User: The site on KdsC, the 3-deoxy-D-manno-octulosonate 8-phosphate phosphatase from Pseudomonadota, mixes greasy side chains with acidic and basic ones. How can a minibinder cover the nonpolar parts while accommodating the charges?

Target sequence: MANQKIINKAKAIRLLLLDVDGVLTDGCLYYGNNGEELKAFNIQDGLGIKLLQRNGIQVGIITGRTSTLLTRRATELGIELVVQGREDKLIALQETLKETQEQYNYKMEEIAFLGDDLPDVAVIRQVGLGVAVANACEFVVKNSHWQTSTKGGCGAVRELAEMILQAQDKLDSTLEDYL

Starting binder: ELMRIFEATSKEDFEIAKKIVERLVEEHGREKYKAEFFPNDEEDEYGPIYYAYILPQNKSAKDLLV

Backbone model:
Amino acid sequence: MANQKIINKAKAIRLLLLDVDGVLTDGCLYYGNNGEELKAFNIQDGLGIKLLQRNGIQVGIITGRTSTLLTRRATELGIELVVQGREDKLIALQETLKETQEQYNYKMEEIAFLGDDLPDVAVIRQVGLGVAVANACEFVVKNSHWQTSTKGGCGAVRELAEMILQAQDKLDSTLEDYL
Amino acid sequence: ELMRIFEATSKEDFEIAKKIVERLVEEHGREKYKAEFFPNDEEDEYGPIYYAYILPQNKSAKDLLV
Repeated sequence: MANQKIINKAKAIRLLLLDVDGVLTDGCLYYGNNGEELKAFNIQDGLGIKLLQRNGIQVGIITGRTSTLLTRRATELGIELVVQGREDKLIALQETLKETQEQYNYKMEEIAFLGDDLPDVAVIRQVGLGVAVANACEFVVKNSHWQTSTKGGCGAVRELAEMILQAQDKLDSTLEDYL
Repeated sequence: ELMRIFEATSKEDFEIAKKIVERLVEEHGREKYKAEFFPNDEEDEYGPIYYAYILPQNKSAKDLLV
């Protein structure tokens, strides 16, 4: 359960940004003989992302790796904001916000970021709600506002999605669509 | 509870994904979990895609995606 300070931060969120490896996945890499990488995504995370989108909360991805599998997954989930190949994630975020300011006008306090490792720290410190997955390294956790109880690839994105929707009083009405 | 989708873009990688899913089902119990495998017959701009799922016995992949 998030405390009231964290709930107040979550009320302002209009954009959730996600790392991929260690957040949407458990951090394991799977190599095939043709050099292509498998990725294993959590199904409940996928629905969590759709629930956010149905409530007008955009979801985006900033990742240091480049992967065709990620591009396909993002398309499946309707994620339009995808930045790949950038380990300088705060700079990439700032550039993205500037480039899209006529289309999207997000302030840092309206942005949440879910991360697991050192490249995420700069973003986590600057966004309105910086979150670490349960298995994030200690330095990331220390610099985060909140930590999920679930690990990356095991439902952490779903947990954060529901916390944000709950904080905004949107979770119950959203769940009614599935009765 | 395990509910995962493995995505592959080649038949060779799909065979690896299937073996991983089958091992997970055996490890975590066939009474609790099952595998579902879906070759995607449709290609998009990125080529073919294949899916291997591990799911609880009472779930189906087609009922979980929205």

Advisor: We can explore that by mutating the binder and comparing each candidate with the incumbent, the best design so far. All structures and binding effects here are predictions from computer-modelled interfaces, not measurements. The starting design has no reliably predicted position on the target.

User: What does Phe6 to Leu do, in the binder's first strand?

Advisor: Predicted binding is essentially unchanged. The binder's placement is uncertain with either hydrophobic side chain, and Phe6 stays.

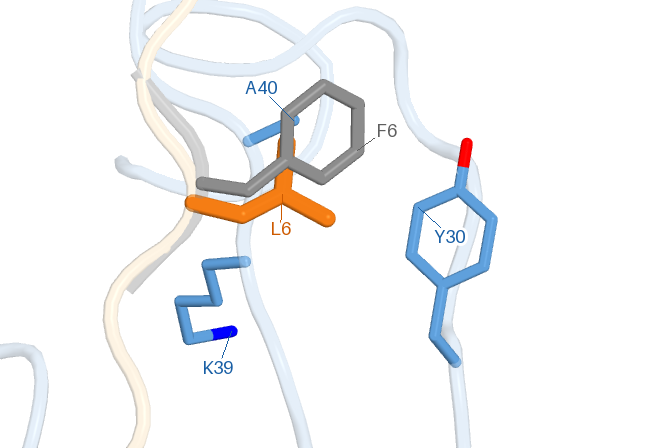
Phe6 to Leu near the target's Tyr30, Lys39 and Ala40, with the old side chain gray, the new one orange and target residues blue. Dashes in these pictures mark polar contacts in a single prediction; the text follows the consensus of the predictions, so the two can differ.

User: And Val66 to Pro, at the end of the chain?

Advisor: It makes no real difference to predicted binding. Proline restricts the backbone, but the docking remains unresolved, so valine is retained.

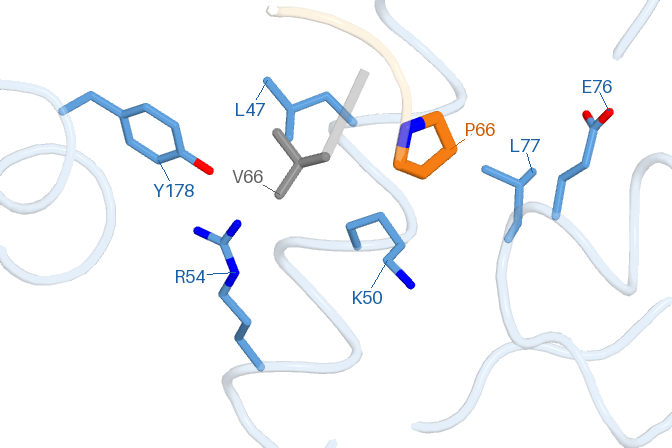
Val66 to Pro, with target residues including Leu47, Lys50 and Tyr178.

User: What about Ile49 to Asp, in a loop?

Advisor: This candidate is expected to be a weaker binder and is dropped. A charge replaces a greasy group, but neither version has dependable contacts to explain the loss.

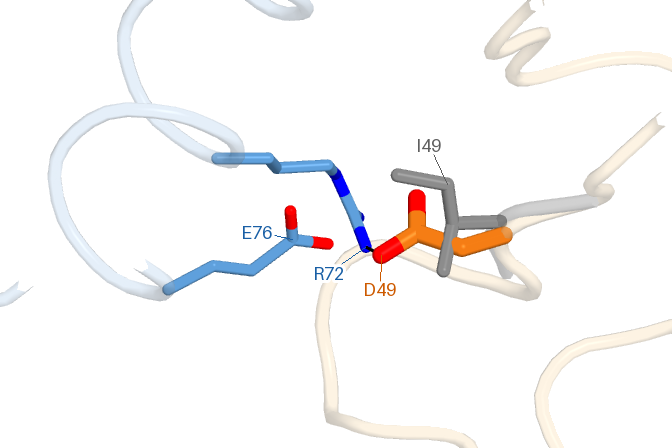
Ile49 to Asp beside the target's Arg72 and Glu76.

User: Ile5 to Leu, in the first strand?

Advisor: Predicted binding is weaker, so Ile5 remains. Isoleucine's branching next to the backbone generally suits strands, which may matter, though both placements are uncertain.

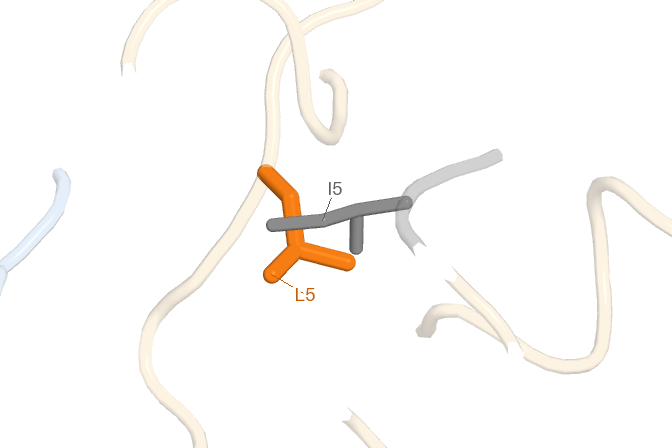
Ile5 to Leu, with the old binder laid onto the new pose and no target residue close enough to draw.

User: How does Tyr51 to Gln fare, in the third strand?

Advisor: Binding is predicted to stay about level. Where the incumbent has no settled placement, Gln51 makes a hydrogen bond to the target's Glu76. That brings no clear advantage, and tyrosine stays.

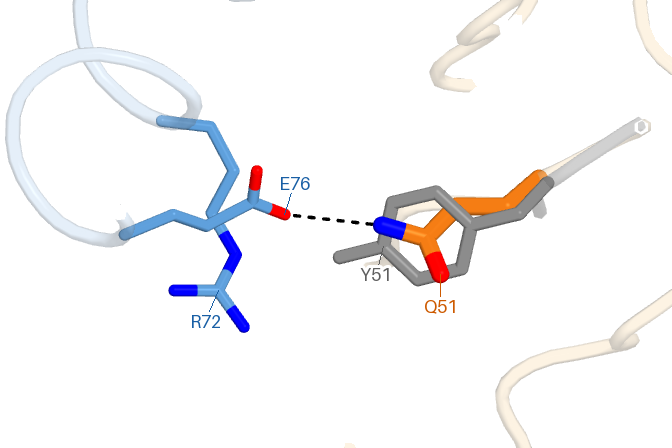
Tyr51 to Gln near the target's Arg72 and Glu76.

User: And Ile5 to Phe?

Advisor: It is predicted to diminish binding and is set aside. The docking is still unclear, but both replacements at this position suggest that isoleucine's shape matters beyond its greasiness.

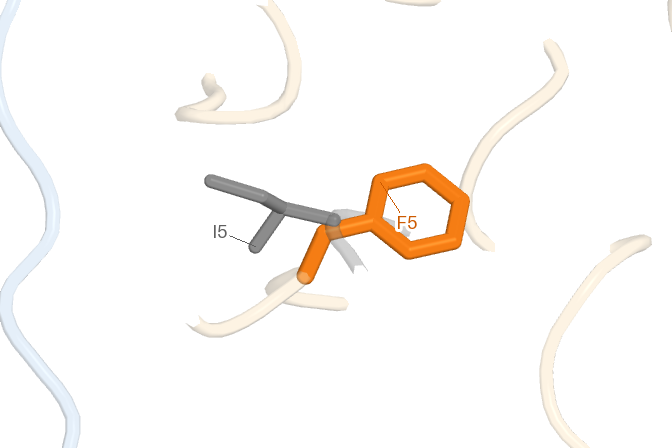
Ile5 to Phe, with the old binder overlaid on the new pose and no target residue near enough to show.

User: What about Ala17 to Ile, in the first helix?

Advisor: Weaker binding is predicted, so alanine stays. The extra bulk might crowd the helix, but there is no trustworthy interface to check that against.

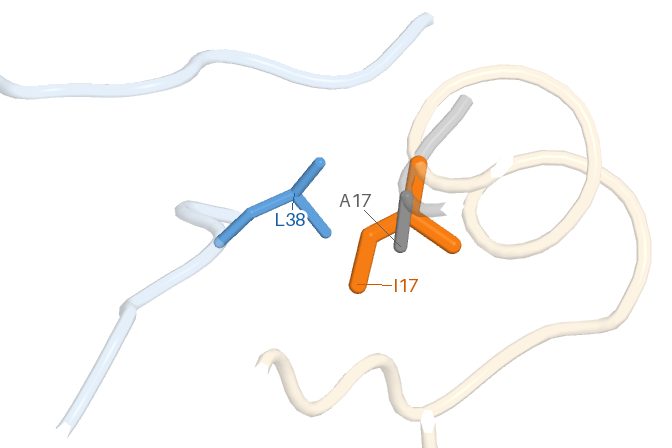
Ala17 to Ile beside the target's Leu38.

User: What happens with Glu7 to Met, in the first strand?

Advisor: This is expected to be a stronger binder, and it becomes the incumbent. The previously unplaced binder now has a defined position. The backbone of Met7 hydrogen-bonds to that of the target's Lys39, while the residue lies against the target's Phe41, Arg72 and Arg73. A flexible, uncharged chain probably suits the aromatic ring and the arginines' hydrocarbon stems better than a carboxylate does.

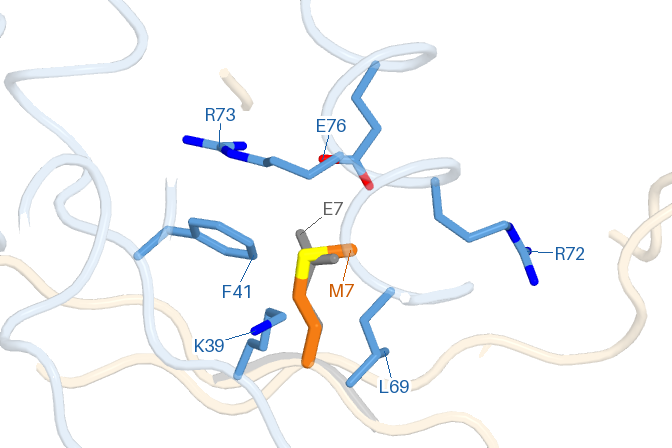
Glu7 to Met among target residues including Lys39, Phe41, Arg72 and Arg73.

User: And Thr9 to Asp, in the loop after that strand?

Advisor: The mutation is predicted to boost binding and is carried forward. Both threonine and aspartate rest against the target's Leu69, so the contacts do not account for the gain.

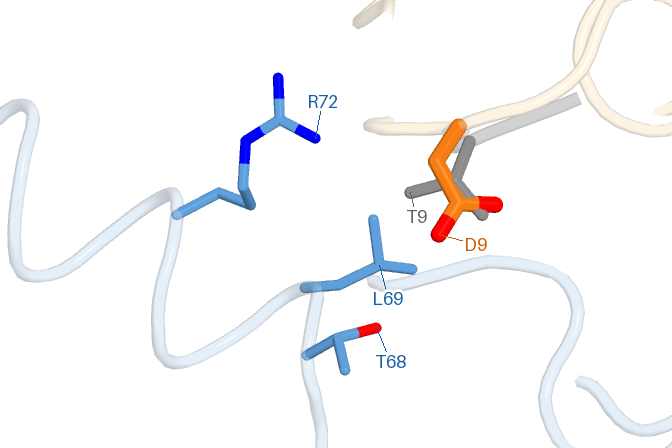
Thr9 to Asp near the target's Thr68, Leu69 and Arg72.

User: What does Met7 to Ile do?

Advisor: Predicted binding is weaker, and Met7 is kept. Isoleucine preserves the backbone bond to the target's Lys39 and the contacts with Phe41 and Arg73, but loses Arg72. The binder's Val66 also leaves the target's Leu47. Taken with the glutamate result, this suggests the position needs reach as well as nonpolar character.

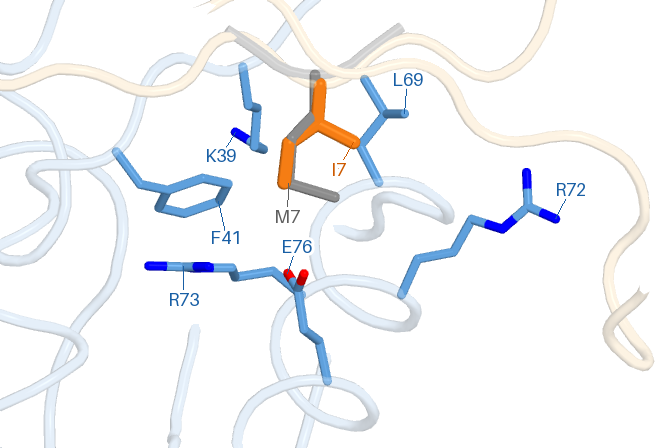
Met7 to Ile, with target residues including Phe41, Arg72 and Arg73.

User: Leu64 to Ile, in the binder's tail?

Advisor: Predicted binding hardly moves. Either isomer makes a hydrophobic contact with the target's Ile43, and leucine remains.

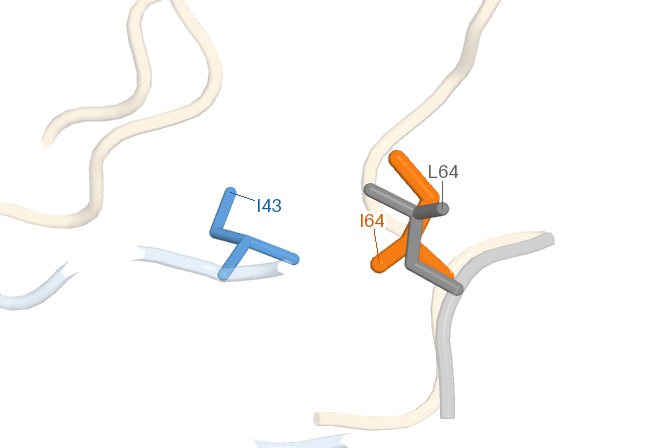
Leu64 to Ile next to the target's Ile43.

User: How about Ala8 to Gly, in the first strand?

Advisor: It is predicted to diminish binding, so Ala8 stays. Alanine grazes the target's Glu37, Leu38 and Leu69, and glycine only the leucines. The binder's Asp9 gains a hydrogen bond to the target's Thr68, but its Tyr46 loses the target's Thr71. The binder's Asp13 leaves the target's Glu37 and, along with binder Glu12, ends up near another target acid, Glu36. The methyl group may help hold the strand in place.

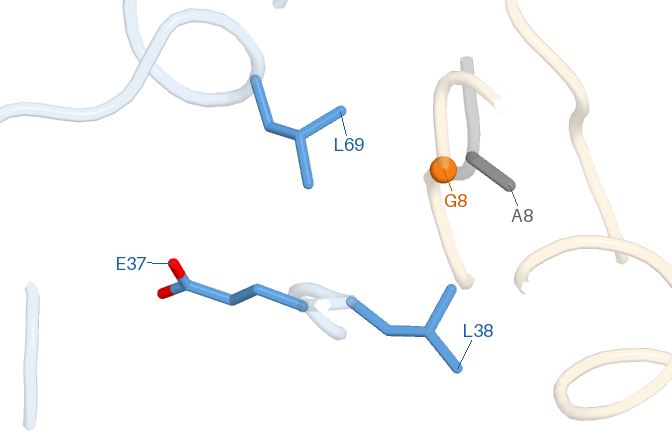
Ala8 to Gly near the target's Glu37, Leu38 and Leu69.

User: And Asp13 to Gly, in the first helix?

Advisor: Predicted binding is much stronger, making this the new incumbent. Asp13 presses against the target's Glu37, putting negative charges together, whereas glycine only brushes Glu37 and Leu38. The binder's Ile16 now settles against both, and its Asp9 hydrogen-bonds to the target's Thr68.

Some contacts go: binder Ala17 leaves the target's Leu38, and binder Tyr46 and Pro48 lose backbone hydrogen bonds to the target's Arg72. Relief from repulsion and a better-seated helix plausibly outweigh those losses.

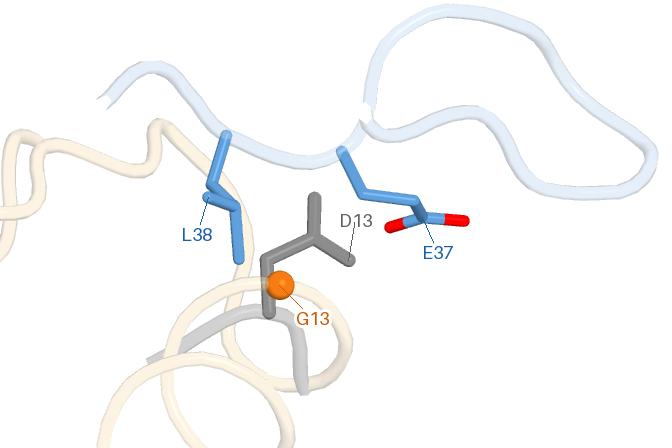
Asp13 to Gly beside the target's Glu37 and Leu38.

User: What does Leu64 to Ile do in this incumbent?

Advisor: Again, predicted binding is about the same. Both side chains meet the target's Ile43, which seems indifferent to their branching. Leu64 stays.

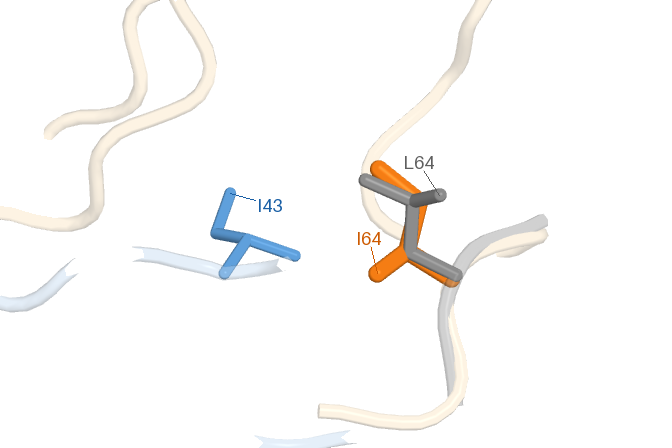
Leu64 to Ile alongside the target's Ile43.

User: And Ala8 to Lys?

Advisor: This is expected to be a far weaker binder and is discarded. Alanine lightly touches the target's Glu37, Leu38 and Leu69, but with lysine the binder has no reliable placement at all. Despite the nearby acid, a long, charged chain may not fit. Since glycine also loses, the space seems best suited to a small side chain.

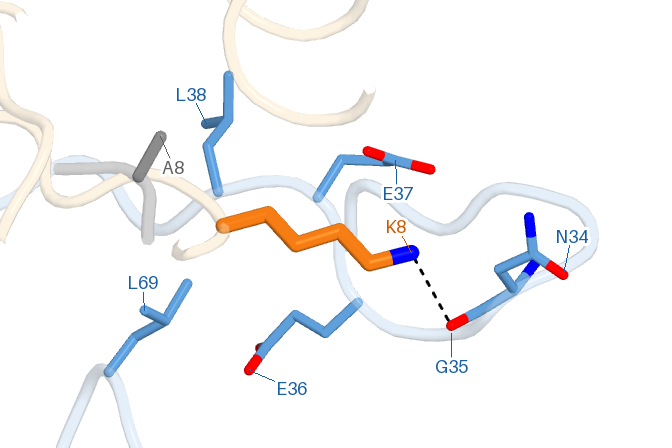
Ala8 to Lys, with target residues including Glu36, Glu37, Leu38 and Leu69.

User: What about Arg4 to Met, early in the first strand?

Advisor: The mutation is predicted to boost binding, and it joins the incumbent. Arginine skims the target's Asp26, Phe41, Ile43, Gly153 and Cys154, while methionine skims Ala40, Phe41 and Ile43. An uncharged chain may suit these nonpolar neighbours better, though such light contacts leave the reason uncertain. The gain comes even as binder Glu12 approaches the like-charged target Glu37 and binder Leu65 loses the target's Tyr178.

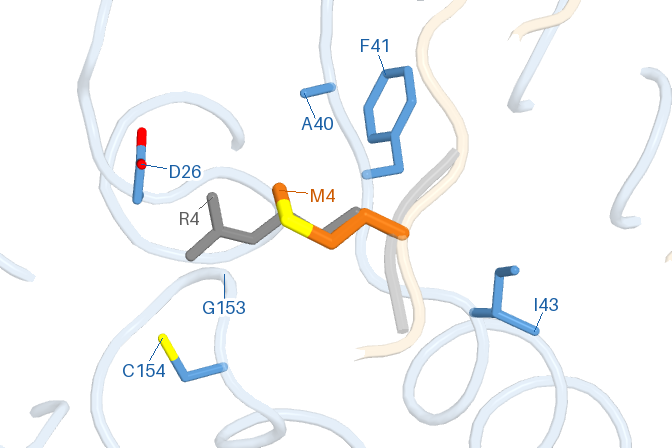
Arg4 to Met, with target residues including Asp26, Ala40, Phe41 and Ile43.

User: And Phe6 to Tyr?

Advisor: No clear change in binding is predicted, so Phe6 stays. Either ring lies against the target's Leu38 and Ala40. The binder's Met4 makes firmer contact with the target's Ala40, Phe41 and Asn42, to no evident benefit.

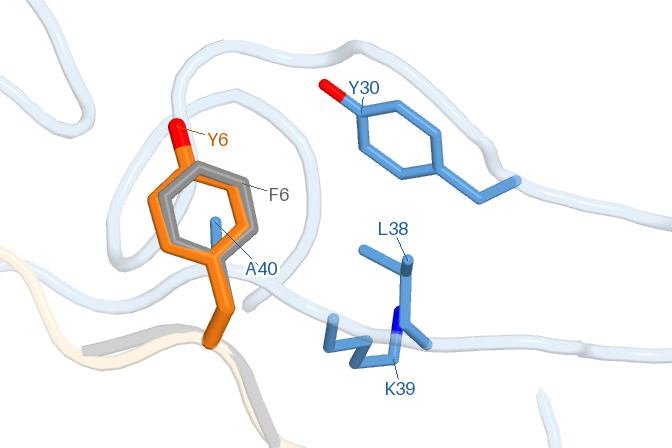
Phe6 to Tyr near the target's Tyr30, Leu38, Lys39 and Ala40.

User: Glu42 to Asp, in a loop?

Advisor: Predicted binding is similar, and Glu42 is retained. Neither acid has a persistent contact with the target. The close approach of binder Glu12 to the target's Glu37 disappears without a clear gain.

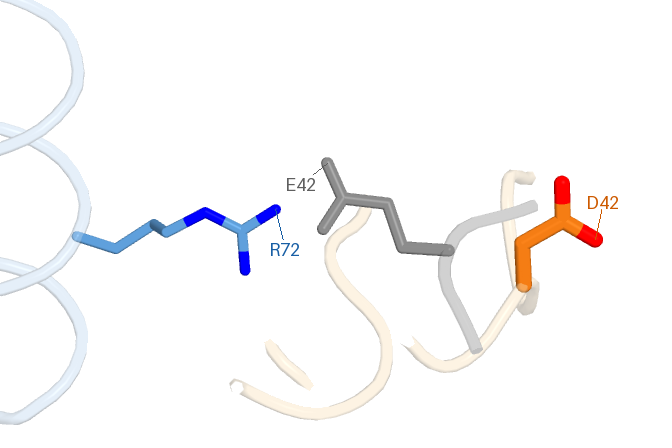
Glu42 to Asp, shown with the target's Arg72.

User: Which design comes out best overall?

Advisor: The one combining Glu7 to Met, Thr9 to Asp, Asp13 to Gly and Arg4 to Met. It is expected to be a far stronger binder than the start, and its interface is modelled with confidence.

Final binder: ELMMIFMADSKEGFEIAKKIVERLVEEHGREKYKAEFFPNDEEDEYGPIYYAYILPQNKSAKDLLV

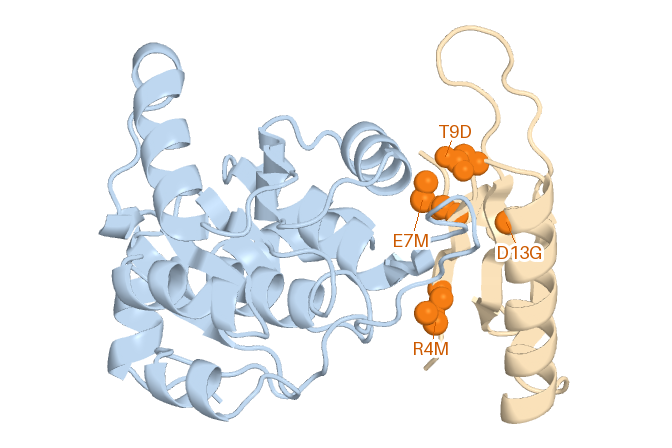
The final complex, with the target pale blue, the binder pale orange and side chains that differ from the start as orange spheres.

User: So what does this target want from a binder?

Advisor: The predictions favor a binder strand running alongside a target strand, with the backbones of binder Met3, Ile5 and Met7 hydrogen-bonded to those of the target's Ile43, Phe41 and Lys39, respectively. The preferred side chains there are largely nonpolar: methionine at 4, isoleucine at 5, an aromatic ring at 6 over the target's Leu38 and Ala40, and a long, flexible methionine at 7 reaching its Phe41, Arg72 and Arg73. Position 8 does best with alanine.

Around that strand, binder Ile16 covers the target's Glu37 and Leu38, Ile20 meets its Tyr30, Ile49 meets its Arg72, and Tyr53 and Leu64 meet its Ile43. Binder Asp9 and Tyr51 supply hydrogen bonds to the target's Thr68 and Glu76.

The predictions argue against glutamate or isoleucine at 7, glycine or lysine at 8 and, from the early candidates with uncertain docking, leucine or phenylalanine at 5, isoleucine at 17 and aspartate at 49. They strongly favor glycine over an acid at 13, which faces the target's Glu37, although the neighbouring acid at binder position 12 appears to be tolerated.